Changing a minibinder against the TLDc domain of human oxidation resistance protein 1

The target is the TLDc domain of human oxidation resistance protein 1.

Target sequence: ELLLPDQIEKLTKHLPPRTIGYPWTLVYGTGKHGTSLKTLYRTMTGLDTPVLMVIKDSDGQVFGALASEPLKVSDGFYGTGETFVFTFCPEFEVFKWTGDNMFFIKGDMDSLAFGGGGGEFALWLDGDLYHGRSHSCKTFGNRTLSKKEDFFIQDIEIWAFE

Starting binder sequence: MSRVLGVDLDKIKDAGRMRRLFRELAEEGSEEAIRLLKRAYRWAMVMLPREFRAEIRAGFREALAEAERRARARQ

Computed backbone of the complex, before any changes:
Amino acid sequence: ELLLPDQIEKLTKHLPPRTIGYPWTLVYGTGKHGTSLKTLYRTMTGLDTPVLMVIKDSDGQVFGALASEPLKVSDGFYGTGETFVFTFCPEFEVFKWTGDNMFFIKGDMDSLAFGGGGGEFALWLDGDLYHGRSHSCKTFGNRTLSKKEDFFIQDIEIWAFE
Amino acid sequence: MSRVLGVDLDKIKDAGRMRRLFRELAEEGSEEAIRLLKRAYRWAMVMLPREFRAEIRAGFREALAEAERRARARQ
Repeated sequence: ELLLPDQIEKLTKHLPPRTIGYPWTLVYGTGKHGTSLKTLYRTMTGLDTPVLMVIKDSDGQVFGALASEPLKVSDGFYGTGETFVFTFCPEFEVFKWTGDNMFFIKGDMDSLAFGGGGGEFALWLDGDLYHGRSHSCKTFGNRTLSKKEDFFIQDIEIWAFE
Repeated sequence: MSRVLGVDLDKIKDAGRMRRLFRELAEEGSEEAIRLLKRAYRWAMVMLPREFRAEIRAGFREALAEAERRARARQ
């Protein structure tokens, strides 16, 4: 429910081909499951599809990432070039893999990151899903995804394609 | 001291060097240095091997406390 029908239509055009024809299934929502990265990882159990993470910050900005696979705690970066980050702030834009590096996704018990390089991440979320950061990075060639580099999380939804 | 603000975080690969950076930033103490201290911490916790986390967390906590002490002393 974070995405309007128009926004869903825009994002659908950029989803990996292997998701085409599958319904969107909500697998995690902070309103339903609480604000915990540990709980978020637990809801990924049994999934093997790409997942779409949608974030709404406290100022109402909507942005996020398409992960090539379910989110997990990992020893290093994982994922593929299907991974992208996106924003609707101030207008819709998708930032695909640049080919510069392979820092797609890194999951920990107390943080989750997408994209990296030069000391910054395209998207970084804390373990309580309370505070996040976004900055340009070499992985996606993105701009800051929210209005500000530091944002507070109002709500998160994760959608699978099964 | 001001040279520490130009550090290339991509080149710091171990906890000892990261903790030294934290101390130097706390000694510098400017708003810019404290922003970089927090950035370096987030970077280290994502990028460095997981076994370094306790050291990095302890070093960060110490550096923030030192920066706060120095800020109060300047007032």

All structures and outcomes here are computed predictions, and none has been confirmed by experiment.

Step 1. S2R+M18I+E27A ranks lower than the starting design, which remains the reference, the best design so far. Binder position 2 lies in a loop and positions 18 and 27 in helix 1, and none touches the target steadily before or after. Elsewhere, binder R39 loses its hydrogen bonds to the backbone of target G118 and G119, and binder V46 leaves target F77. These indirect losses may outweigh the new contacts of binder D10 with the target's glycine loop, G116 to G119.

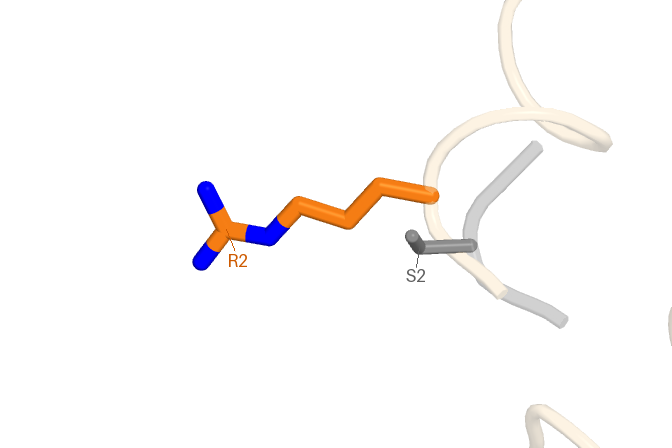
S2R, with no target residue near enough to draw; close-ups show the old side chain in gray, the new one in orange and target residues in blue. The close-ups each come from a single predicted structure, whose polar contacts are dashed; some don't hold up in repeat predictions, and the text doesn't count them.

Step 2. With D10S+R42Y+R50L, the modelled interface deteriorates sharply. In the reference, the binder's loop residue D10 hydrogen-bonds to the backbone of target G118, R42 in helix 2 rests against target W124 and R133, and R50 in helix 3 forms salt bridges with target D75 and D108. The variant cannot be placed reliably, so its contacts are unknown. Leucine cannot pair with those aspartates, which may contribute, but no single change can be blamed.

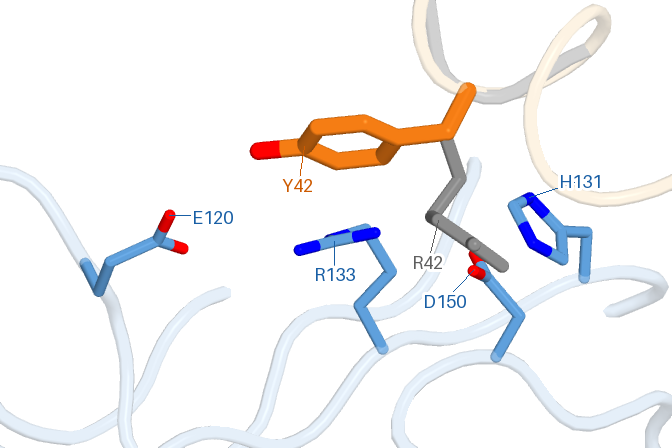
R42Y, with the old binder overlaid on the new pose, beside target E120, H131, R133 and D150.

Step 3. D10E+R35E+R53H leaves the ranking about the same and is not kept. The longer E10 retains the hydrogen bond to target G118, touches G117 and reaches K138 for a salt bridge. In helix 3, H53 gives up the arginine's salt bridges with target D108 and D110, along with its closeness to positively charged K106, and binder R57 also loses target D110. Position 35 in helix 2 makes no steady contact either way. Gains and losses plausibly cancel.

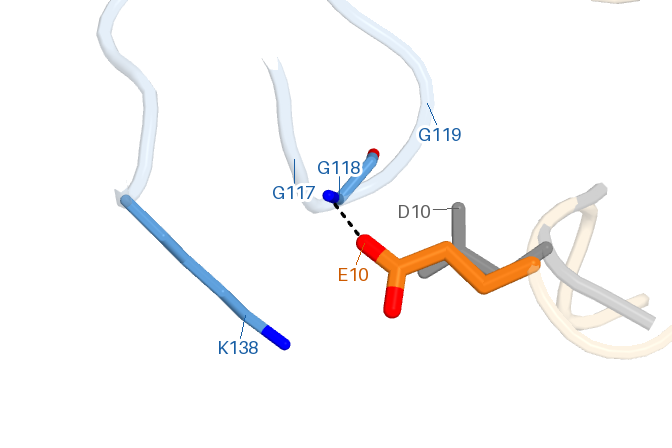
D10E with target G117, G118, G119 and K138.

Step 4. Predicted binding is far weaker with D10N+W43N+R57K. In the reference, W43 in helix 2 lies against target G117, G119 and F121, while binder D10 holds the glycine loop and R57 pairs with target D110. Glycines leave their backbone exposed, which suits a broad, flat ring, and asparagine is too small to cover the same surface. That is a plausible cause, though the variant has no dependable pose and the changes come together.

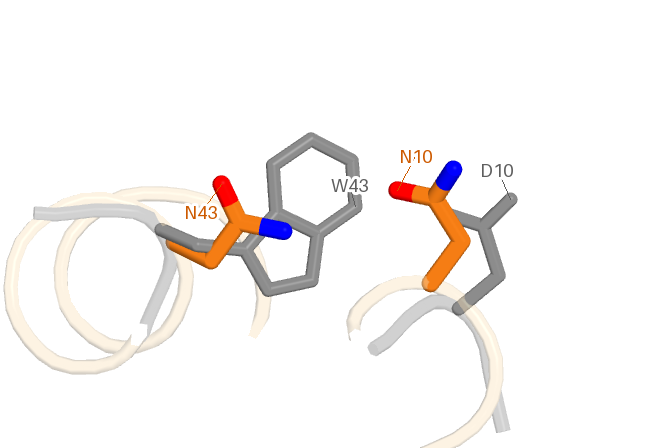
W43N+D10N, with the old binder overlaid on the new pose and no target residue near enough to draw.

Step 5. W43I+V46Y+R57N is predicted to be severely damaging. Binder V46, in helix 2, normally nestles among target F77, K106, A113 and F121 and makes a backbone hydrogen bond to K106. Tyrosine may be too bulky there, I43 lacks the tryptophan's flat face, and neutral N57 cannot form the salt bridge with target D110. With the variant's placement uncertain, these explanations remain inferences.

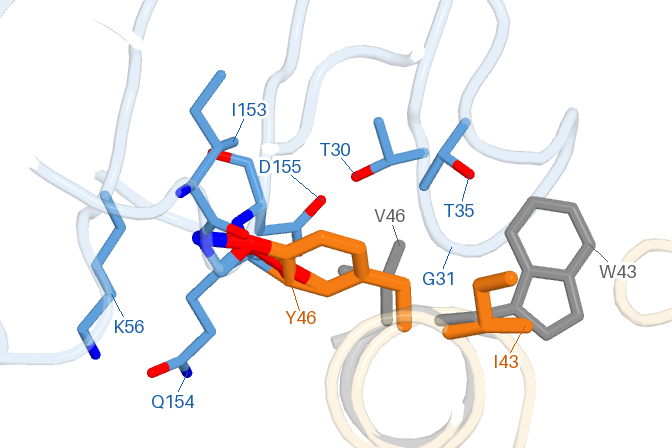
V46Y+W43I, with the old binder overlaid on the new pose, near target residues including T30, T35, K56 and Q154.

Step 6. R20E+R53K+F60Y ranks higher and becomes the reference. Of the three positions, only 53 contacts the target steadily; 20 in helix 1 and 60 in helix 3 do not. K53 keeps the salt bridge with target D108, lacks the one with D110 in this model, and no longer sits near target K106. Easing that repulsion while keeping a positive charge, which H53 probably lacks, may explain the gain, although the change is not isolated. Binder R50 meanwhile loses its links to target S74 and D108.

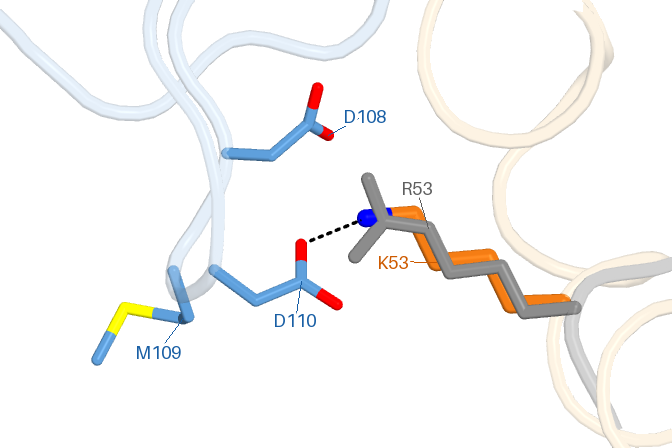
R53K with target D108, M109 and D110.

Step 7. The design carrying D10Y+W43N+V46Y ranks far lower. It replaces the binder residues that meet target G118, cover the glycine loop and fit between F77 and F121, and no trustworthy pose emerges. As in step 5, shrinking position 43 while enlarging position 46 probably spoils the fit of helix 2, though Y10 may also contribute.

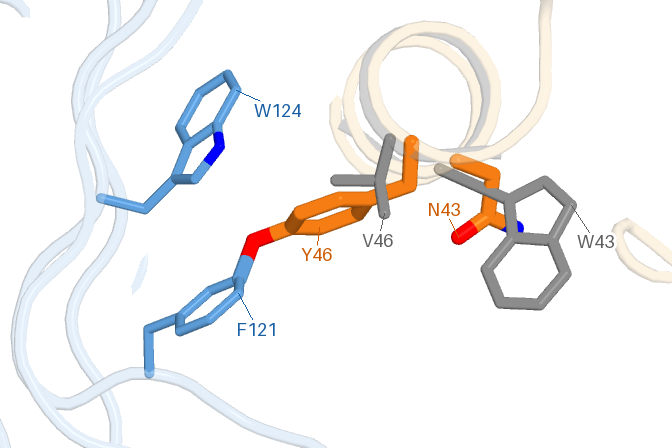
V46Y+W43N, with the old binder overlaid on the new pose, beside target F121 and W124.

Step 8. K11E+G16P+R17E is predicted to be tolerated, with no real gain, so the reference stands. Binder loop position 11 and helix 1 positions 16 and 17 have no lasting target contact in either form. Binder M47 adds a contact with target F121, to no evident benefit. Even two charge reversals appear to matter little in this part of the binder.

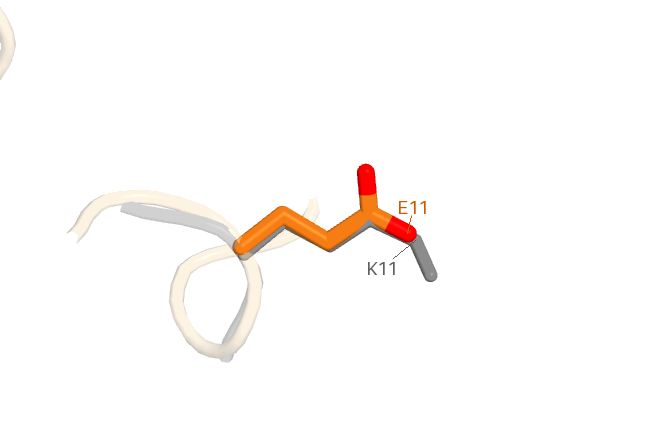
K11E, with no target residue near enough to draw.

Step 9. The modelled interface improves slightly with R19K+A44G+I56L, and all three changes are carried forward. They lie in binder helices 1, 2 and 3 respectively, and neither the old nor the new residues engage the target steadily. G44 directly follows W43 and might adjust how that helix sits, but the contacts do not explain this small gain.

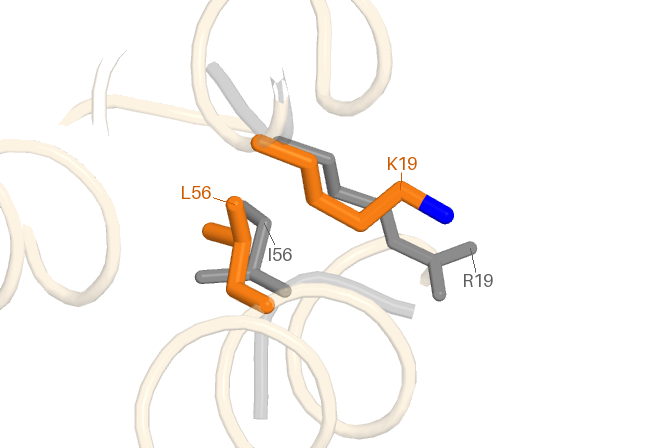
R19K+I56L, with no target residue near enough to draw.

Step 10. L25A+R35K+A71V is predicted to be advantageous and gives the new reference. Again there is one change in each binder helix, with no steady target contact before or after. An effect on the binder's own packing is conceivable, but the contacts offer no reason for the result, and the credit belongs to the set.

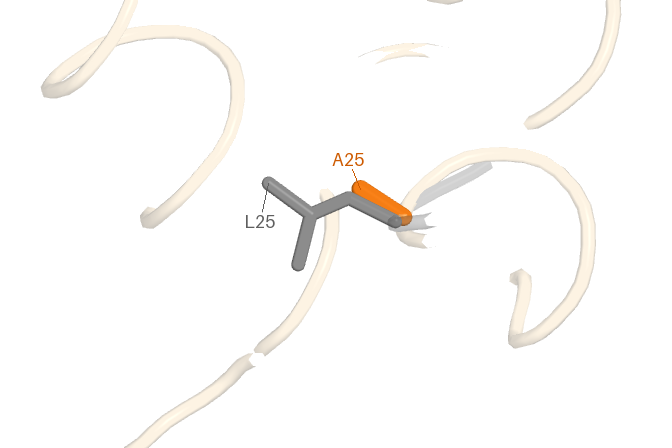
L25A, with no target residue near enough to draw.

Step 11. For R42Y+W43N+M45T, predicted binding is much weaker. All three sit in helix 2. In the reference, R42 leans on target W124 and R133, W43 spans target G116, G117, G119 and F121, and M45 only grazes target D108 and D110. The variant has no reliable placement. W43N is a likely culprit, as in steps 4 and 7, but R42Y also features in the large drop at step 2.

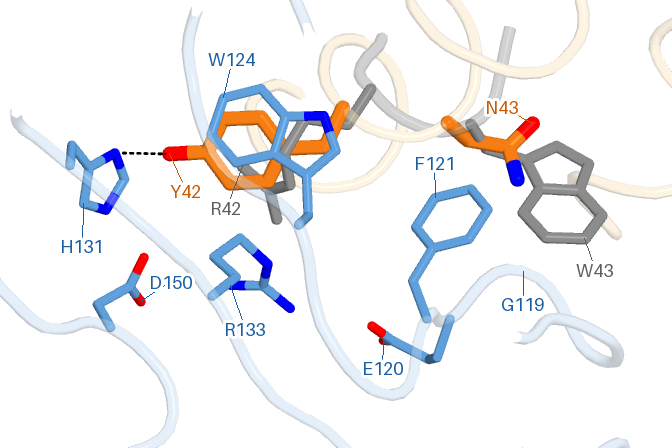
R42Y+W43N with target residues including G119, E120, F121, W124 and R133.

Step 12. With V7A+W43F+K53R, the modelled interface deteriorates. Binder loop position 7 has no steady contact either way. F43 touches only target G119, losing G116, G117 and F121, and binder R39 loses its hold on target G118 and G119. R53 again approaches target K106 and pairs only with D108, whereas K53 in the current reference reaches both D108 and D110. A smaller aromatic ring seems enough to preserve a pose but not the tryptophan's coverage, although the return to arginine may share the cost.

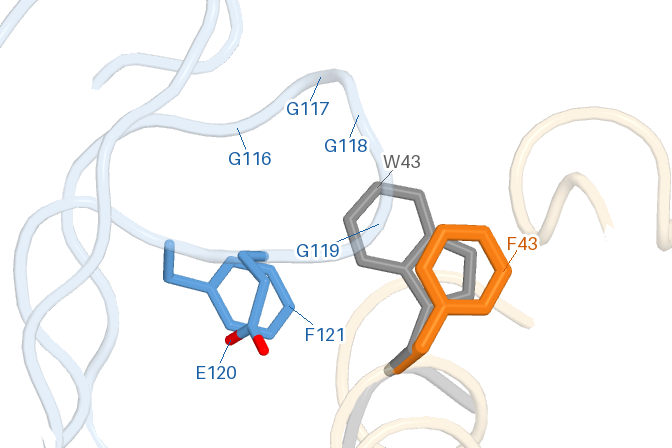
W43F with target G116 to G119, E120 and F121.

Step 13. G44A+Y60F+Q75R leaves predicted binding essentially unchanged, and the reference is retained. None of these binder positions, including 75 in the terminal loop, contacts the target steadily, though binder R50 regains a hydrogen bond to the backbone of target S74. Two of the changes restore starting residues, which suggests that A44G and F60Y are not the main sources of the gains in steps 9 and 6.

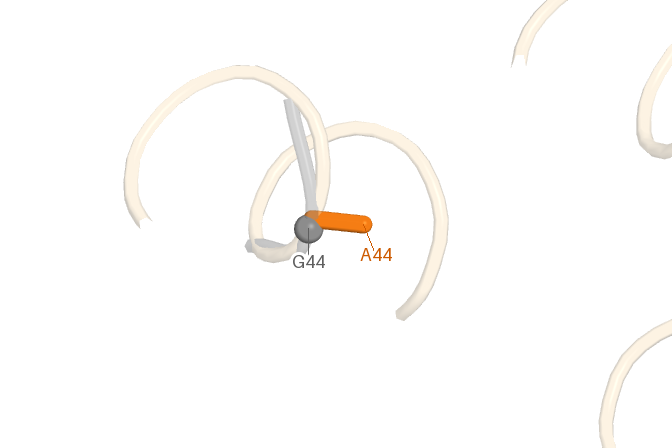
G44A, with no target residue near enough to draw.

Step 14. D10Y+R42W+W43Q ranks much lower. The replaced binder residues provide the hydrogen bond to target G118, the contact with W124 and R133, and the cover over the glycine loop and F121. The new pose is too uncertain to read contacts from. Polar, flexible glutamine is probably a poor substitute for the ring at 43, and a tryptophan one position earlier does not rescue this combination.

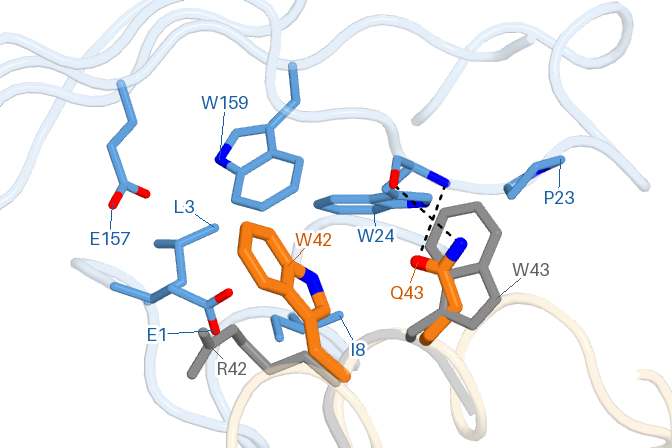
R42W+W43Q, with the old binder overlaid on the new pose, near target residues including L3, W24, E157 and W159.

The best design is the one from step 10, which ranks far higher than the start and has a confidently predicted interface. It carries R19K+R20E+L25A+R35K+A44G+R53K+I56L+F60Y+A71V.

Final binder sequence: MSRVLGVDLDKIKDAGRMKELFREAAEEGSEEAIKLLKRAYRWGMVMLPREFKAELRAGYREALAEAERRVRARQ

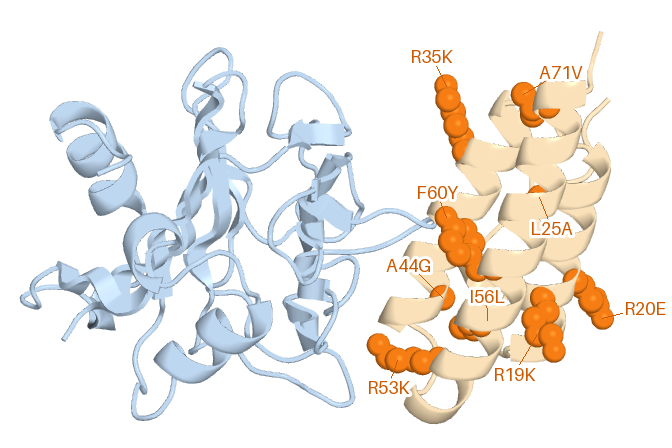
The whole final complex, with the target in pale blue, the binder in pale orange and side chains that differ from the start as orange spheres.

The predictions favor a binder whose helix 2 presents a large, flat aromatic at 43, here tryptophan, to the target's glycine loop and F121. Beside it they favor a compact hydrophobic residue at 46, against target F77, K106 and F121. Binder M47 meets target F77 and F103, and binder R39 pairs with target E120, though neither is varied. Binder R42 lies on target W124 and R133, and every design with an aromatic there ranks far lower, always alongside other changes.

Around this core, the models favor an acidic residue at binder position 10 for the backbone of target G118, and positive side chains at 50, 53 and 57 facing target D75, D108 and D110. Lysine appears preferable at 53, perhaps because it reaches the aspartates while staying clear of target K106. The combinations to avoid are those that shrink W43, enlarge V46, or make R42 aromatic while removing the charge at 50. Changes away from the interface can move predicted binding in either direction, so they are worth exploring with this core left intact.